# Fitting a Minibinder to a DUF995 Protein

The surface this binder covers is a short helix, with its neighbouring loops and strands, on a DUF995 domain-containing protein from Mesorhizobium. It presents a mixture of hydrophobic, polar and charged side chains.

Target sequence: MWDDMRSLIVLTTSTGLPRPRTNRDRERSWSARLAPLLVICGQLAFSGAAHAANEKTSKPEEATVTVPTAFELQLLYADHTWIWKDGAAYFGKADRPLRAWTSGQDSASVAEGKWLVMNNGKMCMDLAWRSKSYKGKQQRTCYSHRIKGGSIEQRKDPDGEWYGFKRTPEDPSDEYRKFEVGDTKSAQFEETRKLIDSKN

Starting minibinder, 87 residues: MTIVEKEVPTPDGKDTLKGRAEYDPDTYILTITITYKGKTKTVTINVKYDEDDNDVKFAADDYDPEKLGRPLVILVQENPQLFKDVL

A model of the two together, with the target as the first chain:
């Protein structure tokens, strides 16, 4: 029974933390508006590319897939706060500390631990979540990243769906738009921690 | 020593700056220089951070010369605090 509550707390934070599935993204709002346009006329998409501009030499987009290096992931995550519904996580730079909080009315919780990045395109968070009534074990949650055509996509491992993380050009639904430079939610973390640690 | 120079969008996307990345695989020092509107800023990063093989390293293999342009762009766009004197 209480193990279920610990799992529930972890689930709540996971659900809040990785808002990856963007129901809005599912509507593919852009595709619906553009469908008629690409159909066939895409062919002549620039056959008129006889433009003297060399820049547009019709770069044929074979979506070569690569992965970001650990250093590139370091640059994306270090000293940033990843914000989700009712919570956030701060990725500390020195020694990679990680702090997170969630402030649901009945699910306030905090976590502390570390984060790491890998040359295979993964970022992992090692966190132990706790609330007033629950203290979880340290658990690792990983996100994979891939690069297609200069755009970075992300998924929650092991079986999450790929979604836009940081696209080029920028897209309003990119998950990276939920990142802020610096420890921008530290006050909320401390408030949540004090609430959890208070005896009364 | 690997060197990449390129124009990089400013963080707000409305302008470009000149960026230069130099990586020395013998010392693991990455040097980033940006020039914008006549101001220049250089940042030096030691990219060797982990001697423990239990964690993933991002030493020399992370700095493939062909890939050095991506970290230059990411650093300028997503780490503006390093360049606040220029941007």
């Amino acid at each position: 029974m209480w193990d279920d509550m610990r799992s529930l707390i972890v689930l709540t934070t996971s659900t809040g933390l990785p808002r990856p599935r963007t129901n809005r993204d599912r509507e593919r709002s852009w595709s619906a508006r553009l469908a008629p346009l690409l159909v066939i006329c895409g062919q002549l998409a620039f056959s008129g590319a006889a433009h003297a501009a060399n820049e547009k030499t019709s770069k044929p987009e074979e979506a070569t897939v690569t992965v970001p290096t650990a250093f590139e992931l370091q640059l994306l995550y270090a000293d940033h706060t990843w914000i989700w519904k009712d919570g956030a996580a701060y990725f500390g730079k020195a020694d990679r500390p990680l702090r997170a909080w969630t402030s649901g009315q009945d699910s306030a919780s905090v976590a502390e631990g570390k984060w790491l990045v890998m040359n295979n395109g993964k970022m992992c968070m090692d966190l132990a979540w706790r609330s007033k009534s629950y203290k979880g074990k340290q658990q690792r949650t990983c996100y994979s990243h891939r690069i297609k055509g200069g755009s970075i996509e992300q998924r929650k491992d092991p079986d999450g769906e790929w979604y836009g993380f940081k696209r080029t050009p920028e897209d309003p639904s990119d998950e990276y738009r939920k990142f802020e430079v610096g420890d921008t939610k530290s006050a909320q973390f401390e408030e949540t921690r004090k609430l959890i640690d208070s005896k009364n | 020593m690997t060197i990449v120079e390129k124009e990089v969008p400013t963080p707000d996307g409305k302008d470009t700056l000149k960026g230069r990345a130099e990586y020395d695989p013998d010392t693991y020092i990455l040097t980033i220089t940006i020039t914008y509107k006549g101001k220049t800023k250089t940042v030096t990063i030691n990219v060797k951070y982990d001697e423990d093989d239990n964690d993933v390293k991002f030493a020399a293999d992370d700095y493939d010369p062909e890939k050095l342009g991506r970290p230059l762009v990411i650093l300028v766009q997503e780490n503006p605090q390093l360049f606040k004197d220029v941007l």

Every structure and binding verdict here comes from computation rather than experiment. Each step makes one or more replacements in the binder and is compared with the baseline, the best design so far.

## The end of binder helix 2

Q: Step 1 is Glu78Ser. The glutamate forms a salt bridge with target Lys166, rests against Tyr176 and makes a backbone hydrogen bond to His80. In predicted binding, is this an improvement or a regression over the starting design?

A: A large improvement, and it becomes the baseline. Serine keeps the target His80 and Tyr176 contacts, meets Leu76 and hydrogen-bonds to the Leu75 backbone. The binder shifts, bringing its Arg70 to target Thr66 and Val67, and its Gln81 to target Val181. A smaller residue probably allows a better fit, outweighing the lost salt bridge.

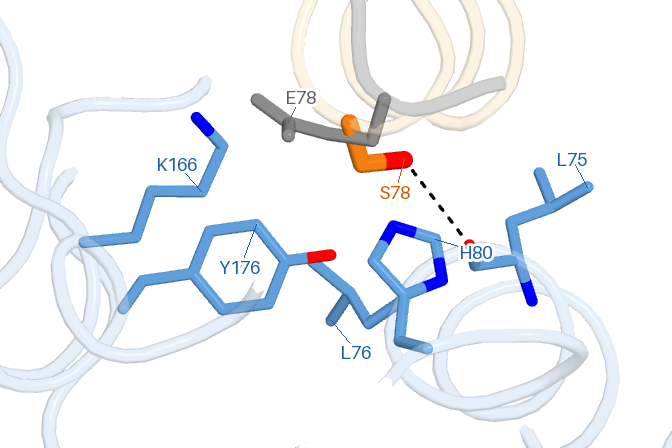
Glu78Ser, with the old side chain gray, the new one orange, and target Leu75, Leu76, His80, Lys166 and Tyr176 blue. Each close-up shows one of several predicted models, with close polar atoms joined by dashes; the text goes by what most predictions agree on, which may be fewer bonds.

## Around target Phe71 and the nearby rim

Q: Step 2 is Asp53Asn, in binder helix 1, where the aspartate has no lasting target contact. Is it predicted to be affinity-enhancing, affinity-reducing or neutral?

A: Neutral, so the baseline stays. Asparagine only grazes target Asp95, and removing a charge this peripheral seems to matter little.

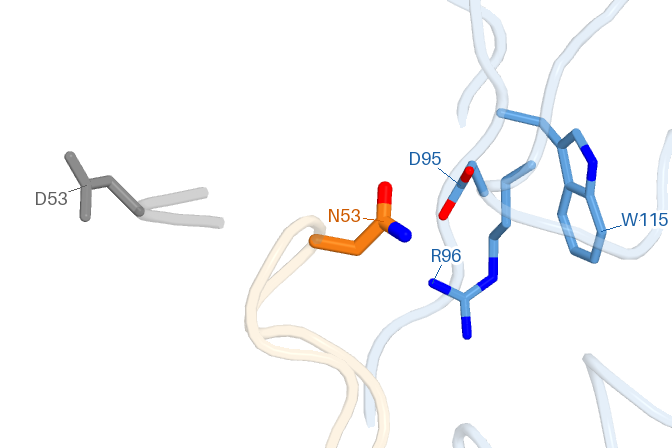
Asp53Asn near target Asp95, Arg96 and Trp115, with the old binder overlaid on the new pose.

Q: Step 3 is Tyr49Glu/Phe58Thr/Gln81Asp. In the baseline, helix 1's Tyr49 lies against target Gln74, loop residue Phe58 against target Ala70 and Phe71, and helix 3's Gln81 against target Val181. Does predicted binding improve?

A: No, it declines, and the variant is dropped. The binder moves, its Glu49 has no stable contact, and its Thr58 and Asp81 merely brush target Asn119 and Val181, respectively. Lost aromatic packing is a plausible cause, though no single replacement can be blamed.

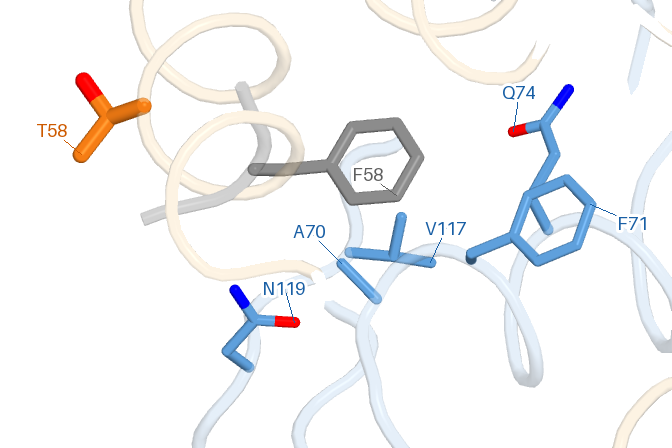
Phe58Thr beside target Ala70, Phe71, Gln74, Val117 and Asn119.

Q: Step 4 is Leu30Gly, in binder strand 3, where the leucine touches target Phe71. Does it weaken or strengthen the modelled grip?

A: It weakens it, so leucine stays. Glycine loses the contact, and the pose changes, with binder Val56 now meeting target Val117. Removing the side chain probably leaves the Phe71 ring less covered and may also loosen the strand.

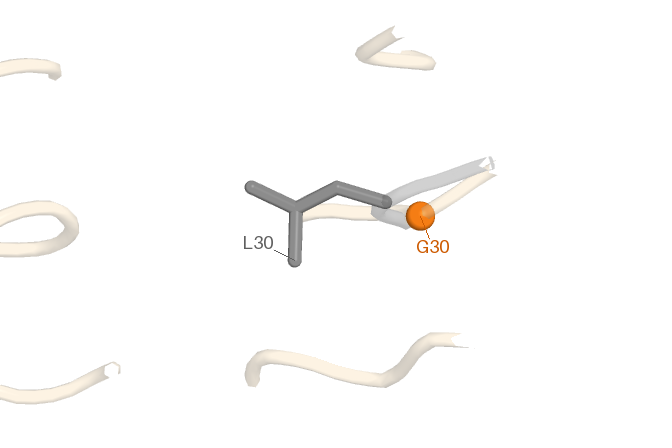
Leu30Gly, with the old binder overlaid on the new pose and no target residue near enough to draw.

Q: Step 5 is Ala60Asp, at a binder loop position with no persistent target contact. Is predicted binding an improvement or a regression over the baseline?

A: Neither; it performs on par and is not kept. Although the binder shifts, aspartate also finds no partner, so its charge is probably accommodated by water.

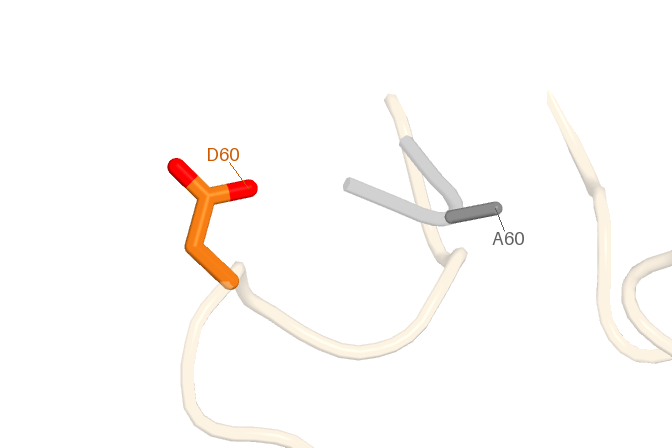
Ala60Asp, with the old binder superposed on the new pose and no target residue within drawing range.

## Target Phe71 and Glu72

Q: Step 6 is Arg70Asp, in binder helix 2. The arginine forms a salt bridge with target Glu72, lies against Ile147, and hydrogen-bonds to Thr66 and the Val67 backbone. How would you classify its expected effect on affinity?

A: Strongly affinity-reducing, so arginine stays. Those contacts disappear, and aspartate puts a negative charge beside target Glu72. The binder repositions, its Asp62 reaching target Asn119. Repulsion between the two carboxylates likely contributes to the loss.

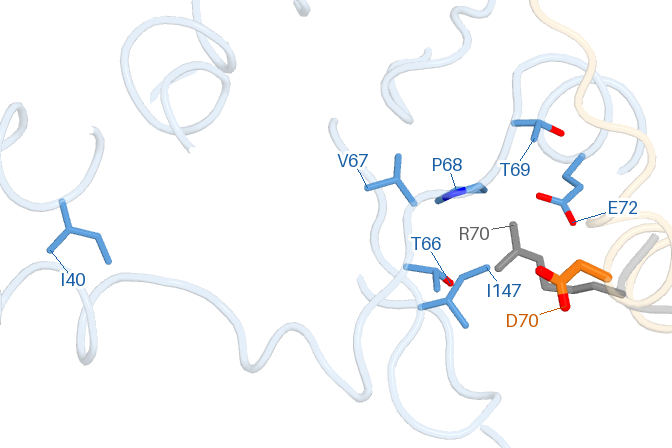
Arg70Asp among target Thr66, Val67, Glu72 and Ile147.

Q: Step 7 is Ile45Tyr/Val47Leu/Asp53Asn. Binder Ile45, in strand 4, just reaches target Phe71 and Leu75. Binder Val47, in helix 1, sits against that same phenylalanine, while Asp53 has no regular partner. Compared with the baseline, is computed binding better?

A: Yes, it improves, and all three replacements enter the baseline. Tyr45 now packs against target Phe71 and Leu75, Leu47 maintains the Phe71 contact, and Asn53 remains unengaged. Since Asp53Asn alone is neutral in step 2, fuller packing by the larger side chains is the likely explanation, but their contributions cannot be separated.

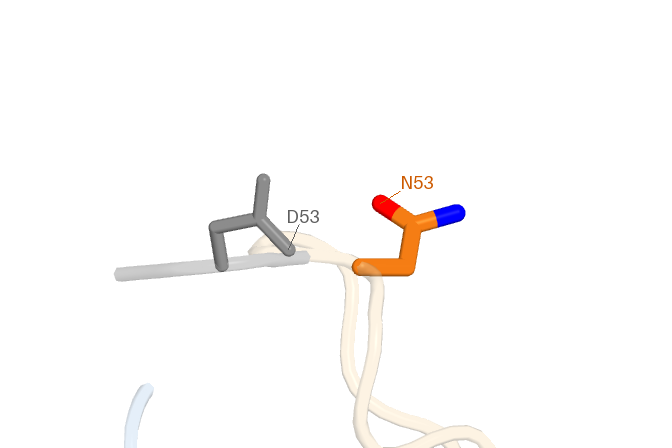
Asp53Asn, with the old binder laid over the new pose and no target residue close enough to show.

## The polar borders of the site

Q: Step 8 is Gln77Asp, in binder helix 2, where the glutamine skims target Lys166. Does the predicted grip tighten or loosen?

A: Neither; it is essentially unchanged, and glutamine stays. Aspartate gains packing and a salt bridge with the lysine, but the cost of taking water from both charges may cancel the benefit.

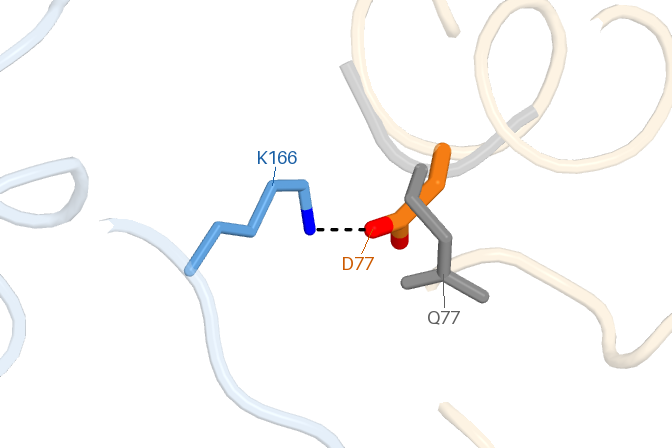
Gln77Asp next to target Lys166.

Q: Step 9 is Phe58Tyr. This binder loop residue currently contacts target Ala70, Phe71 and Gln74. In modelled binding, is the variant an improvement or a regression?

A: Neither, and the baseline holds. Tyrosine retains target Phe71 and Gln74, loses Ala70, and hydrogen-bonds to Gln74 and Arg96. The shared ring probably does the useful work, with little net gain from the hydroxyl.

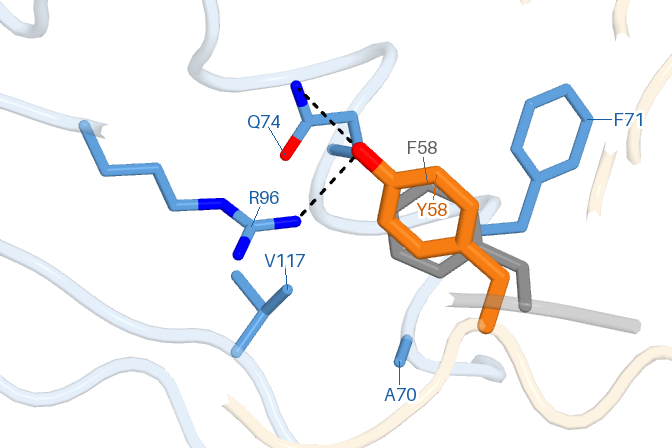
Phe58Tyr with target Ala70, Phe71, Gln74, Arg96 and Val117.

Q: Step 10 is Arg70Asn. The arginine still pairs with target Glu72 and contacts Thr66, Val67 and Ile147. Is the replacement predicted to enhance affinity, reduce it or be neutral?

A: It is neutral and is not carried forward. Asparagine makes only glancing contact with target Glu72 and Ile147, but binder Tyr63 gains a hydrogen bond to that glutamate. This may compensate, and the uncharged amide avoids the repulsion expected of aspartate.

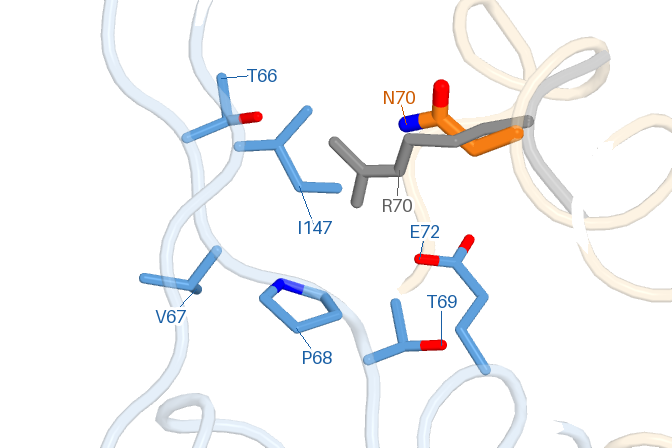
Arg70Asn near target Thr66, Val67, Glu72 and Ile147.

## Along the face of binder helix 2

Q: Step 11 is Leu47Thr/Pro71Ile/Gln81Lys. Binder Leu47 touches target Phe71, binder Pro71 in helix 2 touches target Phe71 and Glu72, and binder Gln81 touches target Val181. Does predicted binding improve over the baseline?

A: No, it is on a par, so the baseline stands. Binder Ile71 and Lys81 keep their predecessors' partners, while Thr47 loses contact. Binder Lys67, Gln77 and Ser78 gain interactions with target Thr69, Lys166 and Tyr176, respectively, but hydrogen bonds to target Thr66, Val67 and Leu75 are lost. Gains and losses may offset each other.

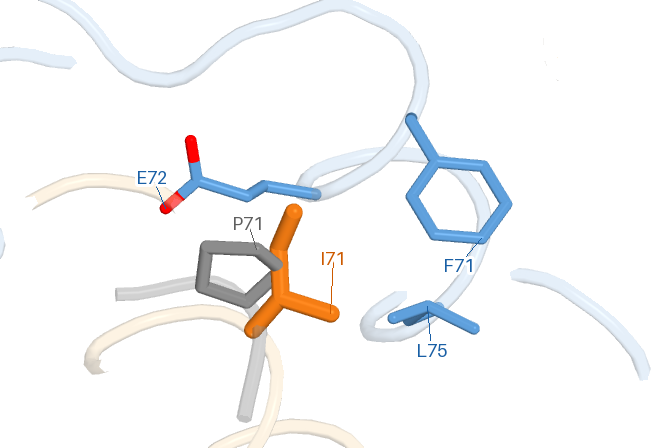
Pro71Ile against target Phe71, Glu72 and Leu75.

Q: Step 12 is Gln77Trp, replacing the glutamine that lightly touches target Lys166. Is the computed grip weaker or stronger?

A: Neither, and glutamine remains. Tryptophan spreads across target Leu76, Ile152, Lys166 and Tyr176, while binder Ser78 loses its hydrogen bond to the target Leu75 backbone. The added packing may come at the expense of its neighbour's fit.

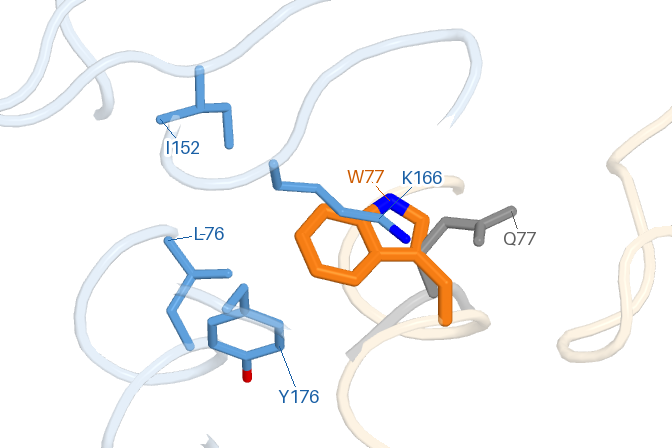
Gln77Trp among target Leu76, Ile152, Lys166 and Tyr176.

Q: Step 13 is Pro71Ile alone, where the proline rests on target Phe71 and Glu72. For predicted binding, is this an improvement or a regression?

A: An improvement, and it joins the baseline. Isoleucine touches the same two residues. Binder Lys67 meets target Thr69 and binder Gln77 hydrogen-bonds to target Lys166, although binder Arg70 releases target Thr66 and Val67. Isoleucine may cover the target ring better or let the helix settle differently. The other two replacements in step 11 apparently mask this benefit.

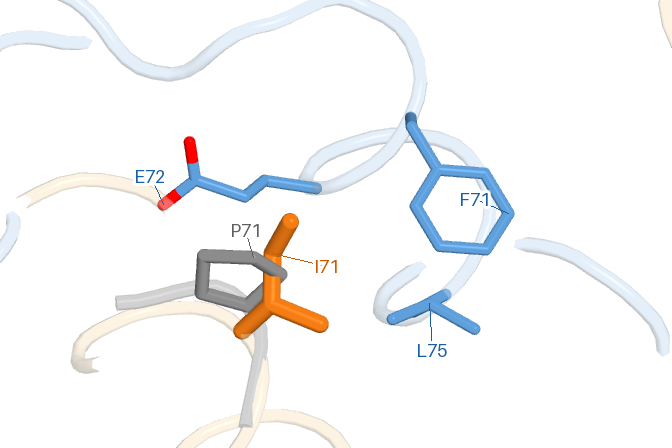
Pro71Ile alongside target Phe71, Glu72 and Leu75.

Q: Step 14 is Arg70Leu. The arginine now lies against target Ile147 and Glu72, keeping its salt bridge. Would you classify the predicted effect as affinity-enhancing, affinity-reducing or neutral?

A: Affinity-reducing, so arginine is retained. Leucine contacts only target Ile147, while binder Lys67 leaves target Thr69 for Glu72 and the Val67 backbone. Taken with the aspartate and asparagine results, on earlier baselines, this suggests that a positive or neutral polar group best suits the neighbouring glutamate.

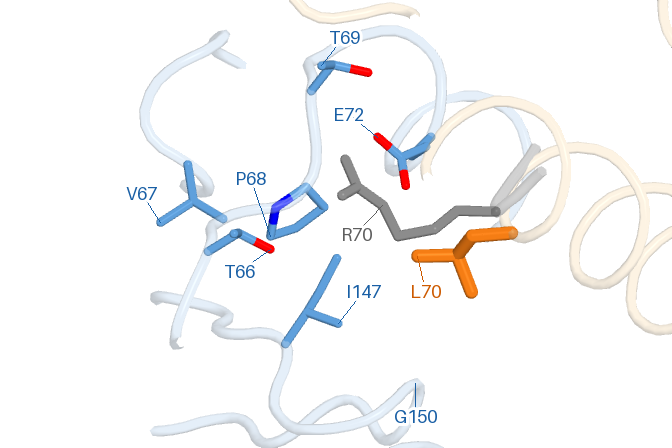
Arg70Leu beside target Val67, Thr69, Glu72 and Ile147.

Q: Step 15 is Ser78Ala. The serine nestles against target Leu76 and Tyr176 and hydrogen-bonds to Leu75 and His80. Does the replacement weaken or strengthen the expected grip?

A: Neither; it is about the same, and serine stays. Alanine loses the bond to the target Leu75 backbone but preserves the rest. The gain in step 1 therefore probably owes more to removing glutamate's bulk or charge than to adding a hydroxyl.

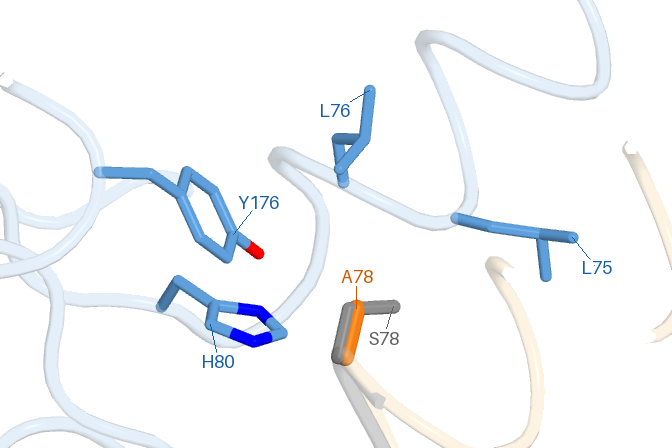
Ser78Ala with target Leu75, Leu76, His80 and Tyr176.

## The whole interface

The best design comes from step 13 and carries Ile45Tyr/Val47Leu/Asp53Asn/Pro71Ile/Glu78Ser. Its predicted binding is far better than the starting design's, and its interface is modelled with confidence.

Final sequence: MTIVEKEVPTPDGKDTLKGRAEYDPDTYILTITITYKGKTKTVTYNLKYDEDNNDVKFAADDYDPEKLGRILVILVQSNPQLFKDVL

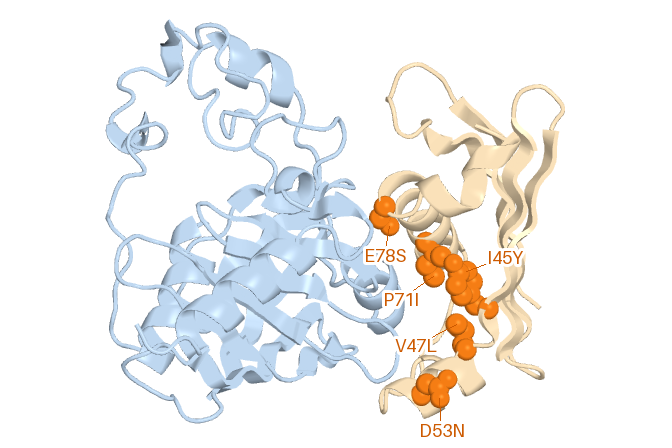
The final complex, with the target pale blue, the binder pale orange and side chains that differ from the start as orange spheres.

The predictions favor a hydrophobic enclosure for target Phe71, built from binder Leu30, Tyr45, Leu47, Ile71 and an aromatic ring at 58. Binder Ile74 and Leu75 extend this surface over target Leu75, although neither is varied here. Binder position 78 does best with a small residue, serine or alanine, against target Leu76 and Tyr176. Position 70 suits arginine, with asparagine tolerated, beside target Glu72.

Extra polar contacts at binder positions 58 and 77, or more bulk at 77, bring no clear predicted gain. The predictions argue against stripping side chains from around target Phe71, keeping glutamate at binder position 78, and placing leucine or especially aspartate at binder position 70.